Tuning a minibinder against a Bet v I/major latex protein

A phenylalanine on one of the target's helices lay at the heart of this binding site, beside a strand that carried a row of glutamates. The target was a Bet v I/major latex protein domain-containing protein from Stephania, possibly a single domain of it. All structures and binding outcomes here were predicted, and none was measured.

Target sequence: MAQLTRPHQHVLEAEYEVKWAANKFYNFVKNNFSMLPKIFPYVNKREVVEGDGESVGSVIRWEYLLGPNVLVGKEKITKIDDANMSFTNELMQGSDALKTLKSIAFKTSVIPKATGGSVLKWSIMYEKLNEADASDPYHYFDFCKSMSAAFDSHFRNTN

Starting 94-residue binder: SAFLDDADAEAALRELAERFRDNPQFRQVYSILRRLLRDLGGRYELAEDENGNPYLRLTTEDGTTYTISVSSSEDDDGSTTLTLRIRFERARRR

A model of the two together, with the target as the first chain:
Amino acid sequence: MAQLTRPHQHVLEAEYEVKWAANKFYNFVKNNFSMLPKIFPYVNKREVVEGDGESVGSVIRWEYLLGPNVLVGKEKITKIDDANMSFTNELMQGSDALKTLKSIAFKTSVIPKATGGSVLKWSIMYEKLNEADASDPYHYFDFCKSMSAAFDSHFRNTN
Amino acid sequence: SAFLDDADAEAALRELAERFRDNPQFRQVYSILRRLLRDLGGRYELAEDENGNPYLRLTTEDGTTYTISVSSSEDDDGSTTLTLRIRFERARRR
Repeated sequence: MAQLTRPHQHVLEAEYEVKWAANKFYNFVKNNFSMLPKIFPYVNKREVVEGDGESVGSVIRWEYLLGPNVLVGKEKITKIDDANMSFTNELMQGSDALKTLKSIAFKTSVIPKATGGSVLKWSIMYEKLNEADASDPYHYFDFCKSMSAAFDSHFRNTN
Repeated sequence: SAFLDDADAEAALRELAERFRDNPQFRQVYSILRRLLRDLGGRYELAEDENGNPYLRLTTEDGTTYTISVSSSEDDDGSTTLTLRIRFERARRR
């Protein structure tokens, strides 16, 4: 009897502390995700390929810098969970990351802190095409840190 | 806080690893950890959370604090997933 194949899912998480109330900052991050080419130097382009670019099922093409590389990412919005202040994007065929990864998805969430402020959290869930490869996408830690800093700064400046 | 040199950083990494030494994912997590610690620099200290789980605290010269931890979770089908987490904090002191 053949055993069912399970994906070898790996998870990296980057968290960035901010001083902002979670629900306001979450709404800001979600509503200004499309502005990344204007506010964040490591995203060069955004193009809506399918849908309205904001609803579940929308597909967006990005050009971005990750470590030393310029990459194309074709992302589908697969979940928006405003009650838990999170949304999820999955990379689709046509993305450069899928040359070494079987799958990769990003869950963006904002989590309130008991001591005040909140945490912007990026969960990076991926499977490698070859588990023996050193193809773990660890460059996203610094990418997510820098992107979080951009959202933090622009939230501070918008009044 | 106490600062770790290179030998102490290696001991802290081994303590993080001990909890997960038999997990097939940990070799990859450990490899990522070593690359990240080399790239980040700064001063390391080993700490424990409220449940006694070890984590690594890193403070750079400008006072930015990173918390690095590894946790495991078990899915409904009995498989386990290791999560490597880095929290970027701005600790001014303490």

The binder's fourth strand paired with the target's strand from Val11 to Glu17. Binder Leu36, Leu84 and Ile86 gathered around that phenylalanine, target Phe141, while the binder's second helix also reached His10, Asp136 and Tyr138. Each variant was built on the best design so far, called the reference, and compared with it. All mutations were in the binder.

The first variant modeled was Q25L+F88R, and it appeared to impair binding. Leu25 still touched target His10 but could not make Gln25's hydrogen bond to the backbone of target Gln9. Arg88 preserved the strand pairing, yet put a positive charge against target Lys145, where a neutral ring had been. Either change could have been costly.

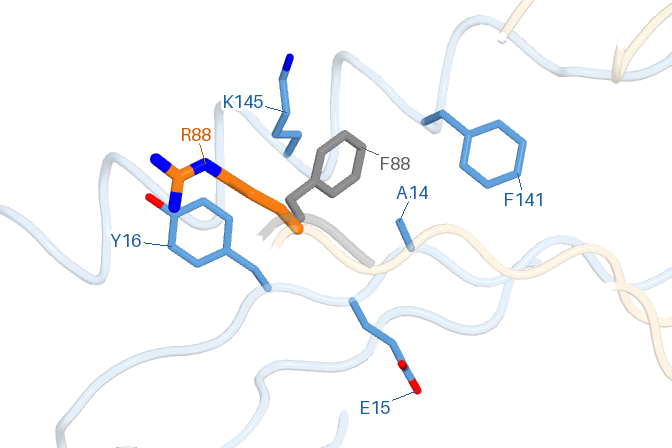
F88R near target Tyr16, Phe141 and Lys145, with the old side chain gray, the new one orange and target residues blue. In every panel, a dashed line is a polar contact in that particular model; only those that persist from model to model count as bonds in the text.

R35A+I86M appeared detrimental to predicted binding. Ala35 still touched target Tyr138, and Met86 still met target Phe141, so the contacts offered no clear explanation.

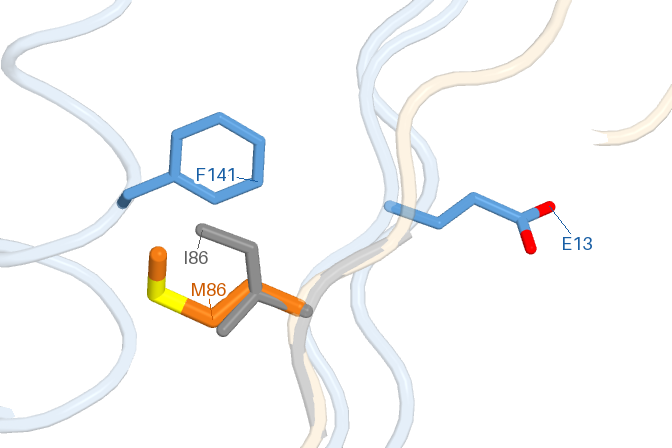
I86M with target Glu13 and Phe141.

In terms of predicted binding, I32T+F88Q was a large step backward from the reference. Thr32 added a hydrogen bond to target Asp136, and Gln88 lay against target Tyr16 and Lys145. However, binder Leu84 left Phe141 and Gln25 lost its contacts. The new polar bond may have been poor compensation for two hydrophobic side chains.

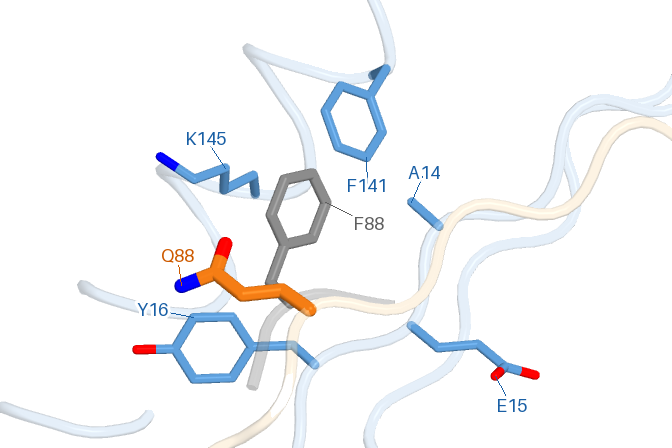
F88Q among target Ala14, Tyr16, Phe141 and Lys145.

R35F+L82R was predicted to bind far more loosely. Phe35 rested on target Tyr138 and His139. Whereas Leu82 had only grazed target Val11, Arg82 formed hydrogen bonds to His10 and Tyr126 and a salt bridge to Asp136, though close to the positive Lys128. The binder shifted, pulling Gln25 and Ile32 from their earlier partners. Attractive new contacts can apparently come at the expense of the existing fit.

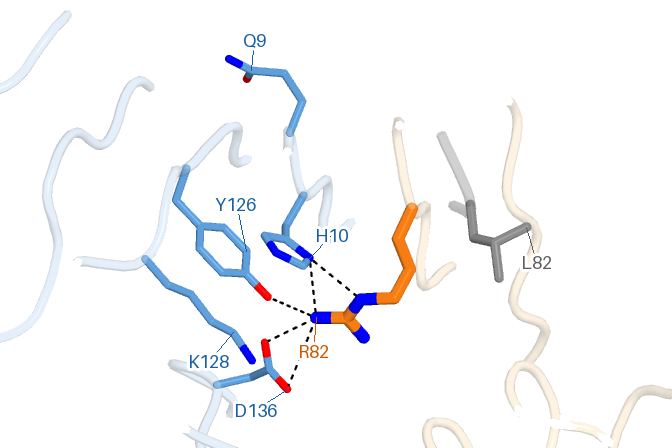
L82R with target Gln9, His10, Tyr126, Lys128 and Asp136.

With R35Q+R85Q, the model suggested severely impaired binding. Gln35 stayed on target Tyr138, but Gln85 replaced salt bridges to target Glu13 and Glu15 with a hydrogen bond to Glu13. Losing the charge opposite these glutamates plausibly hurt, and Gln25's contacts and Phe88's backbone bond to Glu17 also disappeared.

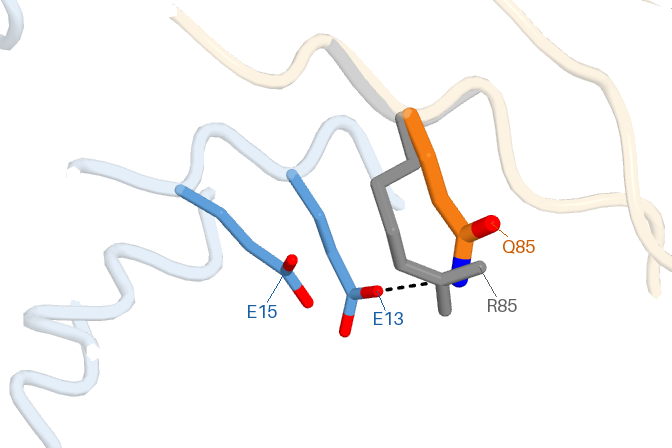
R85Q opposite target Glu13 and Glu15.

I32R+R85Y appeared highly detrimental to predicted binding. No reliable placement of the binder emerged, so new contacts could not be read. The mutations removed both the compact side chain on target Asp136 and, again, the positive charge facing the glutamates.

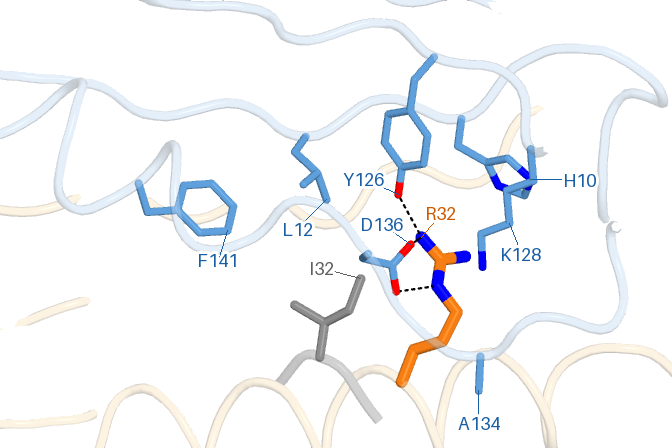
I32R in the vicinity of target His10, Lys128, Asp136 and Phe141.

For computed binding, R35L+L84F fell well behind the reference. Leu35 kept target Tyr138, and Phe84 kept target Leu12 and Phe141, but Gln25 came away from Gln9 and His10. The bulkier ring may have nudged the binder's helix, although Arg35 was lost at the same time.

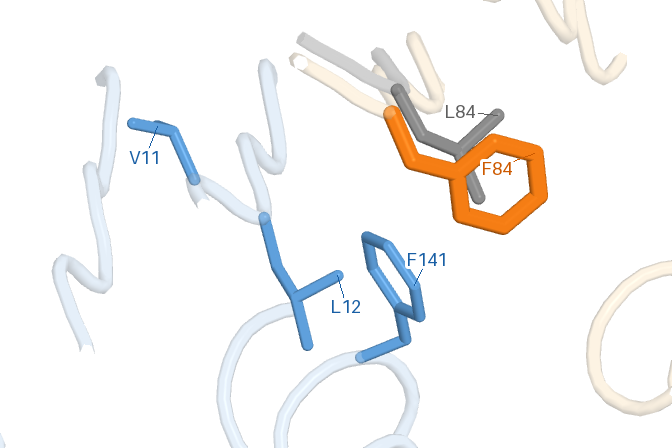
L84F beside target Val11, Leu12 and Phe141.

R87N+R90P was predicted to bind more tightly, and it became the reference. Asn87 exchanged Arg87's salt bridges to target Glu15 and Glu17 for hydrogen bonds to the same residues. Pro90 settled against target Tyr16 and Glu17, where Arg90 had found no lasting partner. Binder Asp62 also gained a salt bridge to target Lys145, and binder Glu89 no longer held its negative charge close to Glu17. Proline restricts the backbone and may have steadied the end of the strand, but the two mutations were never separated.

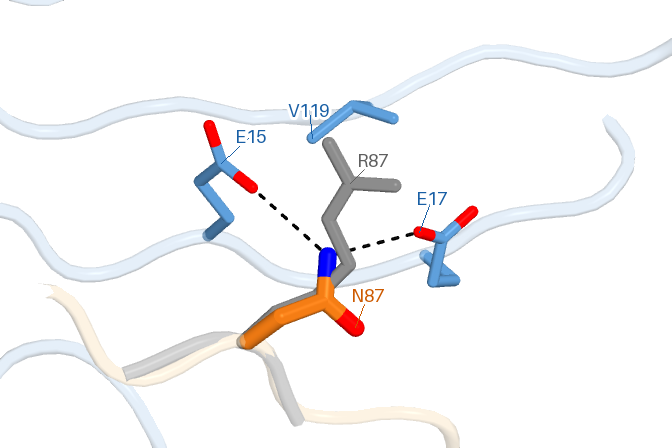
R87N with target Glu15, Glu17 and Val119.

Modeling L13I+I86L suggested enhanced binding, so this pair was carried forward too. Position 13, in the binder's first helix, had no consistent target contact before or after. Leu86 retained Ile86's backbone bonds and its contact with target Phe141, while binder Gln28 actually lost hydrogen bonds to target His10 and Tyr126. The contacts did not explain the gain, though leucine's different branching might have fitted the ring better.

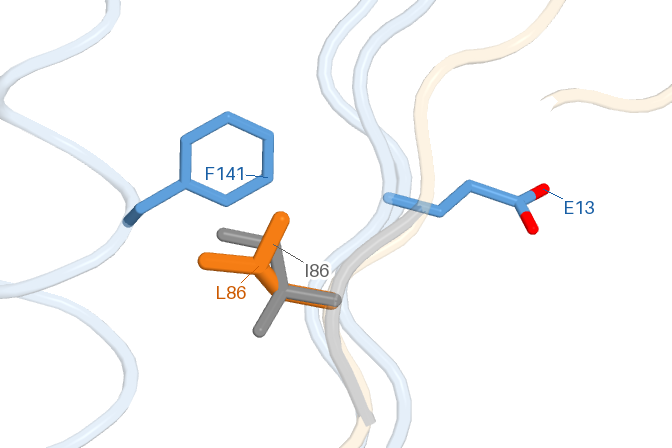
I86L with target Glu13 and Phe141.

P24G+F88M appeared strongly detrimental in the prediction. Met88 kept the ring's partners, target Ala14, Tyr16 and Lys145. Position 24, in the loop before the second helix, made no regular target contact as either residue, yet neighboring Gln25 lost its bond to Gln9 and Gln28 left His10. Glycine is much more flexible than proline and may have loosened the start of the helix.

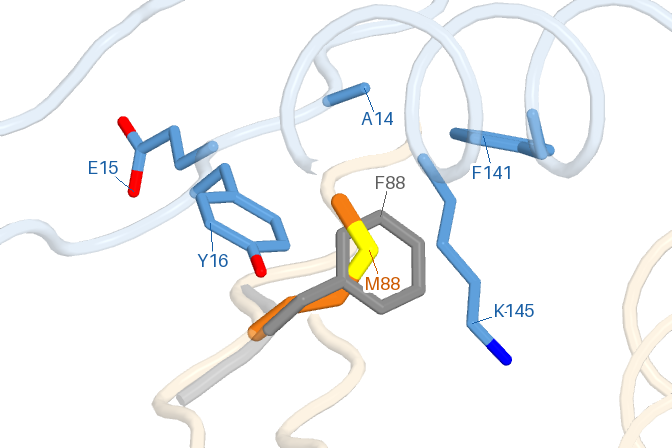
F88M among target Ala14, Tyr16, Phe141 and Lys145.

In terms of modeled binding, R21A+P24G was a major setback. Neither loop position held the target before or after, but Gln25's bond to Gln9 vanished again, along with Asn87's bond to Glu17. The effect was presumably indirect.

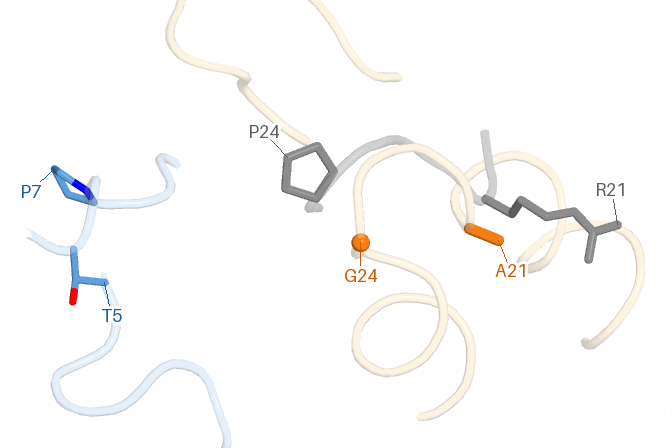
P24G and R21A with target Thr5 and Pro7.

P24G+T83V was expected to bind much more weakly than the reference. Val83 touched target Val11 and Glu13 just as Thr83 had. The losses were along the binder's helix, at Gln25, Gln28 and Ile32, consistent with a disturbance from Gly24.

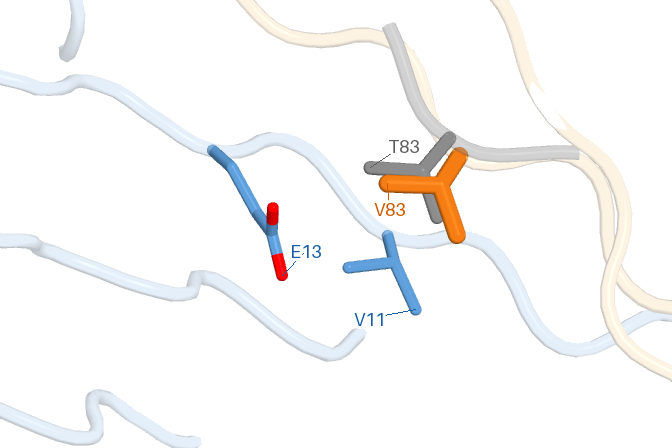
T83V against target Val11 and Glu13.

When D22E+P24G was modeled, it appeared to impair binding greatly. Both loop positions remained without a stable target partner, while Gln25 lost its bond and Leu84 left target Leu12. Every Gly24 variant had lost that Gln25 bond, which pointed to a structural role for Pro24, although P24G was never tried alone.

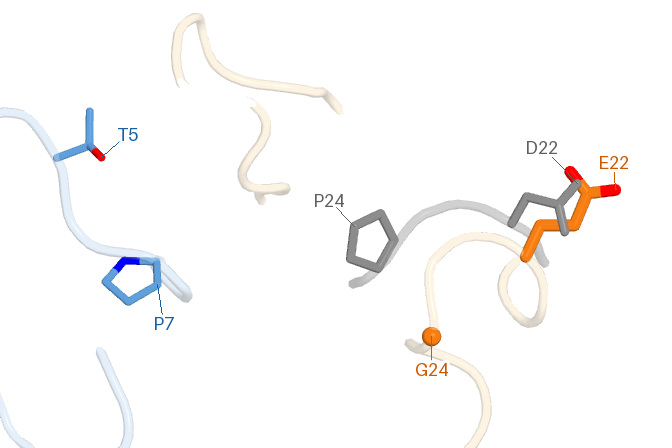
P24G and D22E with target Thr5 and Pro7.

L84F+F88Y appeared very unfavorable for predicted binding, and the complex could not be placed with confidence. Leu84 had fitted against target Leu12 and Phe141, and Phe88 against Ala14, Tyr16 and Lys145. Enlarging both may have crowded this face of the strand.

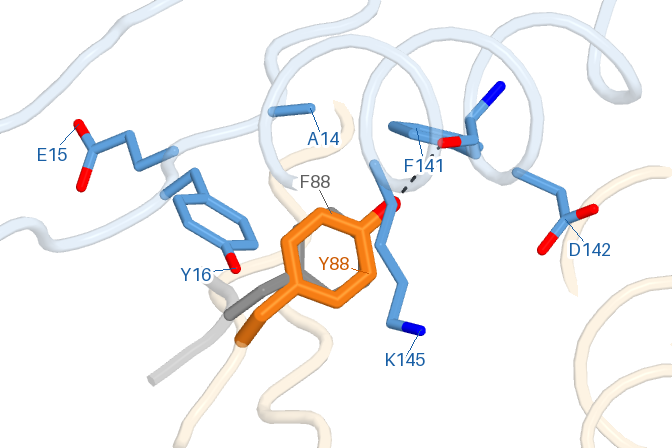
F88Y near target Tyr16, Phe141, Asp142 and Lys145.

For predicted binding, L36N+L86S ranked far below the reference. It too yielded no trustworthy binding arrangement. Both leucines had rested on target Phe141, and smaller polar side chains would probably have left that ring poorly covered.

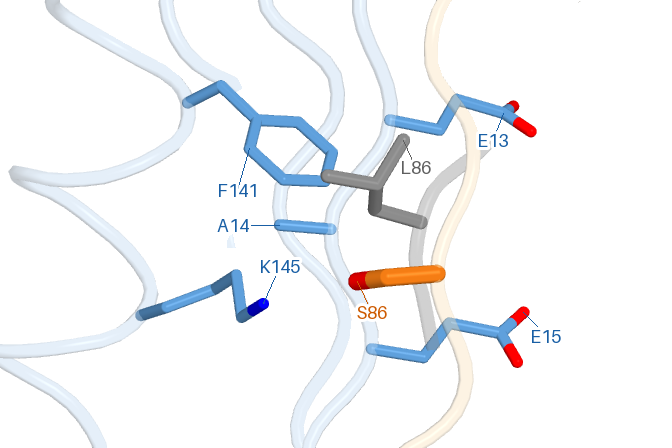
L86S near target Ala14, Phe141 and Lys145.

Y66N+T83V was predicted to bind more loosely. Val83 again preserved its contacts, but the shorter Asn66 lost both the hydrogen bond and the packing that Tyr66 had made with target Lys145. That was the likelier cause, and new hydrogen bonds from Gln25 and Gln28 to target His10 apparently did not offset it.

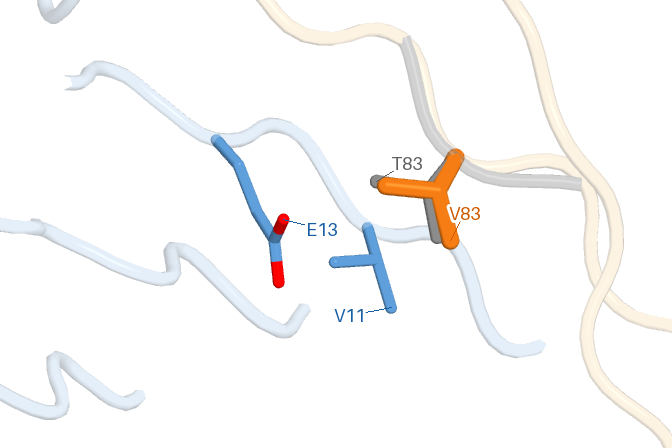
T83V with target Val11 and Glu13.

The best design overall was L13I+I86L+R87N+R90P. It was predicted to bind better than the start, with a confidently modeled interface.

Final binder sequence: SAFLDDADAEAAIRELAERFRDNPQFRQVYSILRRLLRDLGGRYELAEDENGNPYLRLTTEDGTTYTISVSSSEDDDGSTTLTLRLNFEPARRR

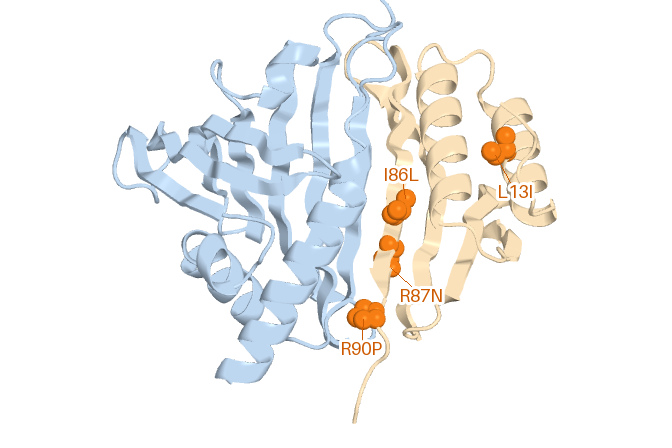
The final complex, with the target pale blue, the binder pale orange and the side chains that differ from the start as orange spheres.

The predictions favored a binder strand paired with target Val11 through Glu17, with leucines at binder positions 36, 84 and 86 covering Phe141. They favored Phe88 and Tyr66 against target Lys145, Ile32 on Asp136, Arg35 on Tyr138, and Gln25 bonded to the backbone of Gln9. Opposite the target's glutamates, they preferred a positive Arg85, while neutral Asn87 did well in partnership with Pro90. Variants fared worse with glycine in place of Pro24, a long charged residue at 32 or 82, a ring at 84, small polar residues around Phe141, or any replacement tried for Arg35 or Phe88. Because mutations always came in pairs, these preferences remained inferences about individual positions.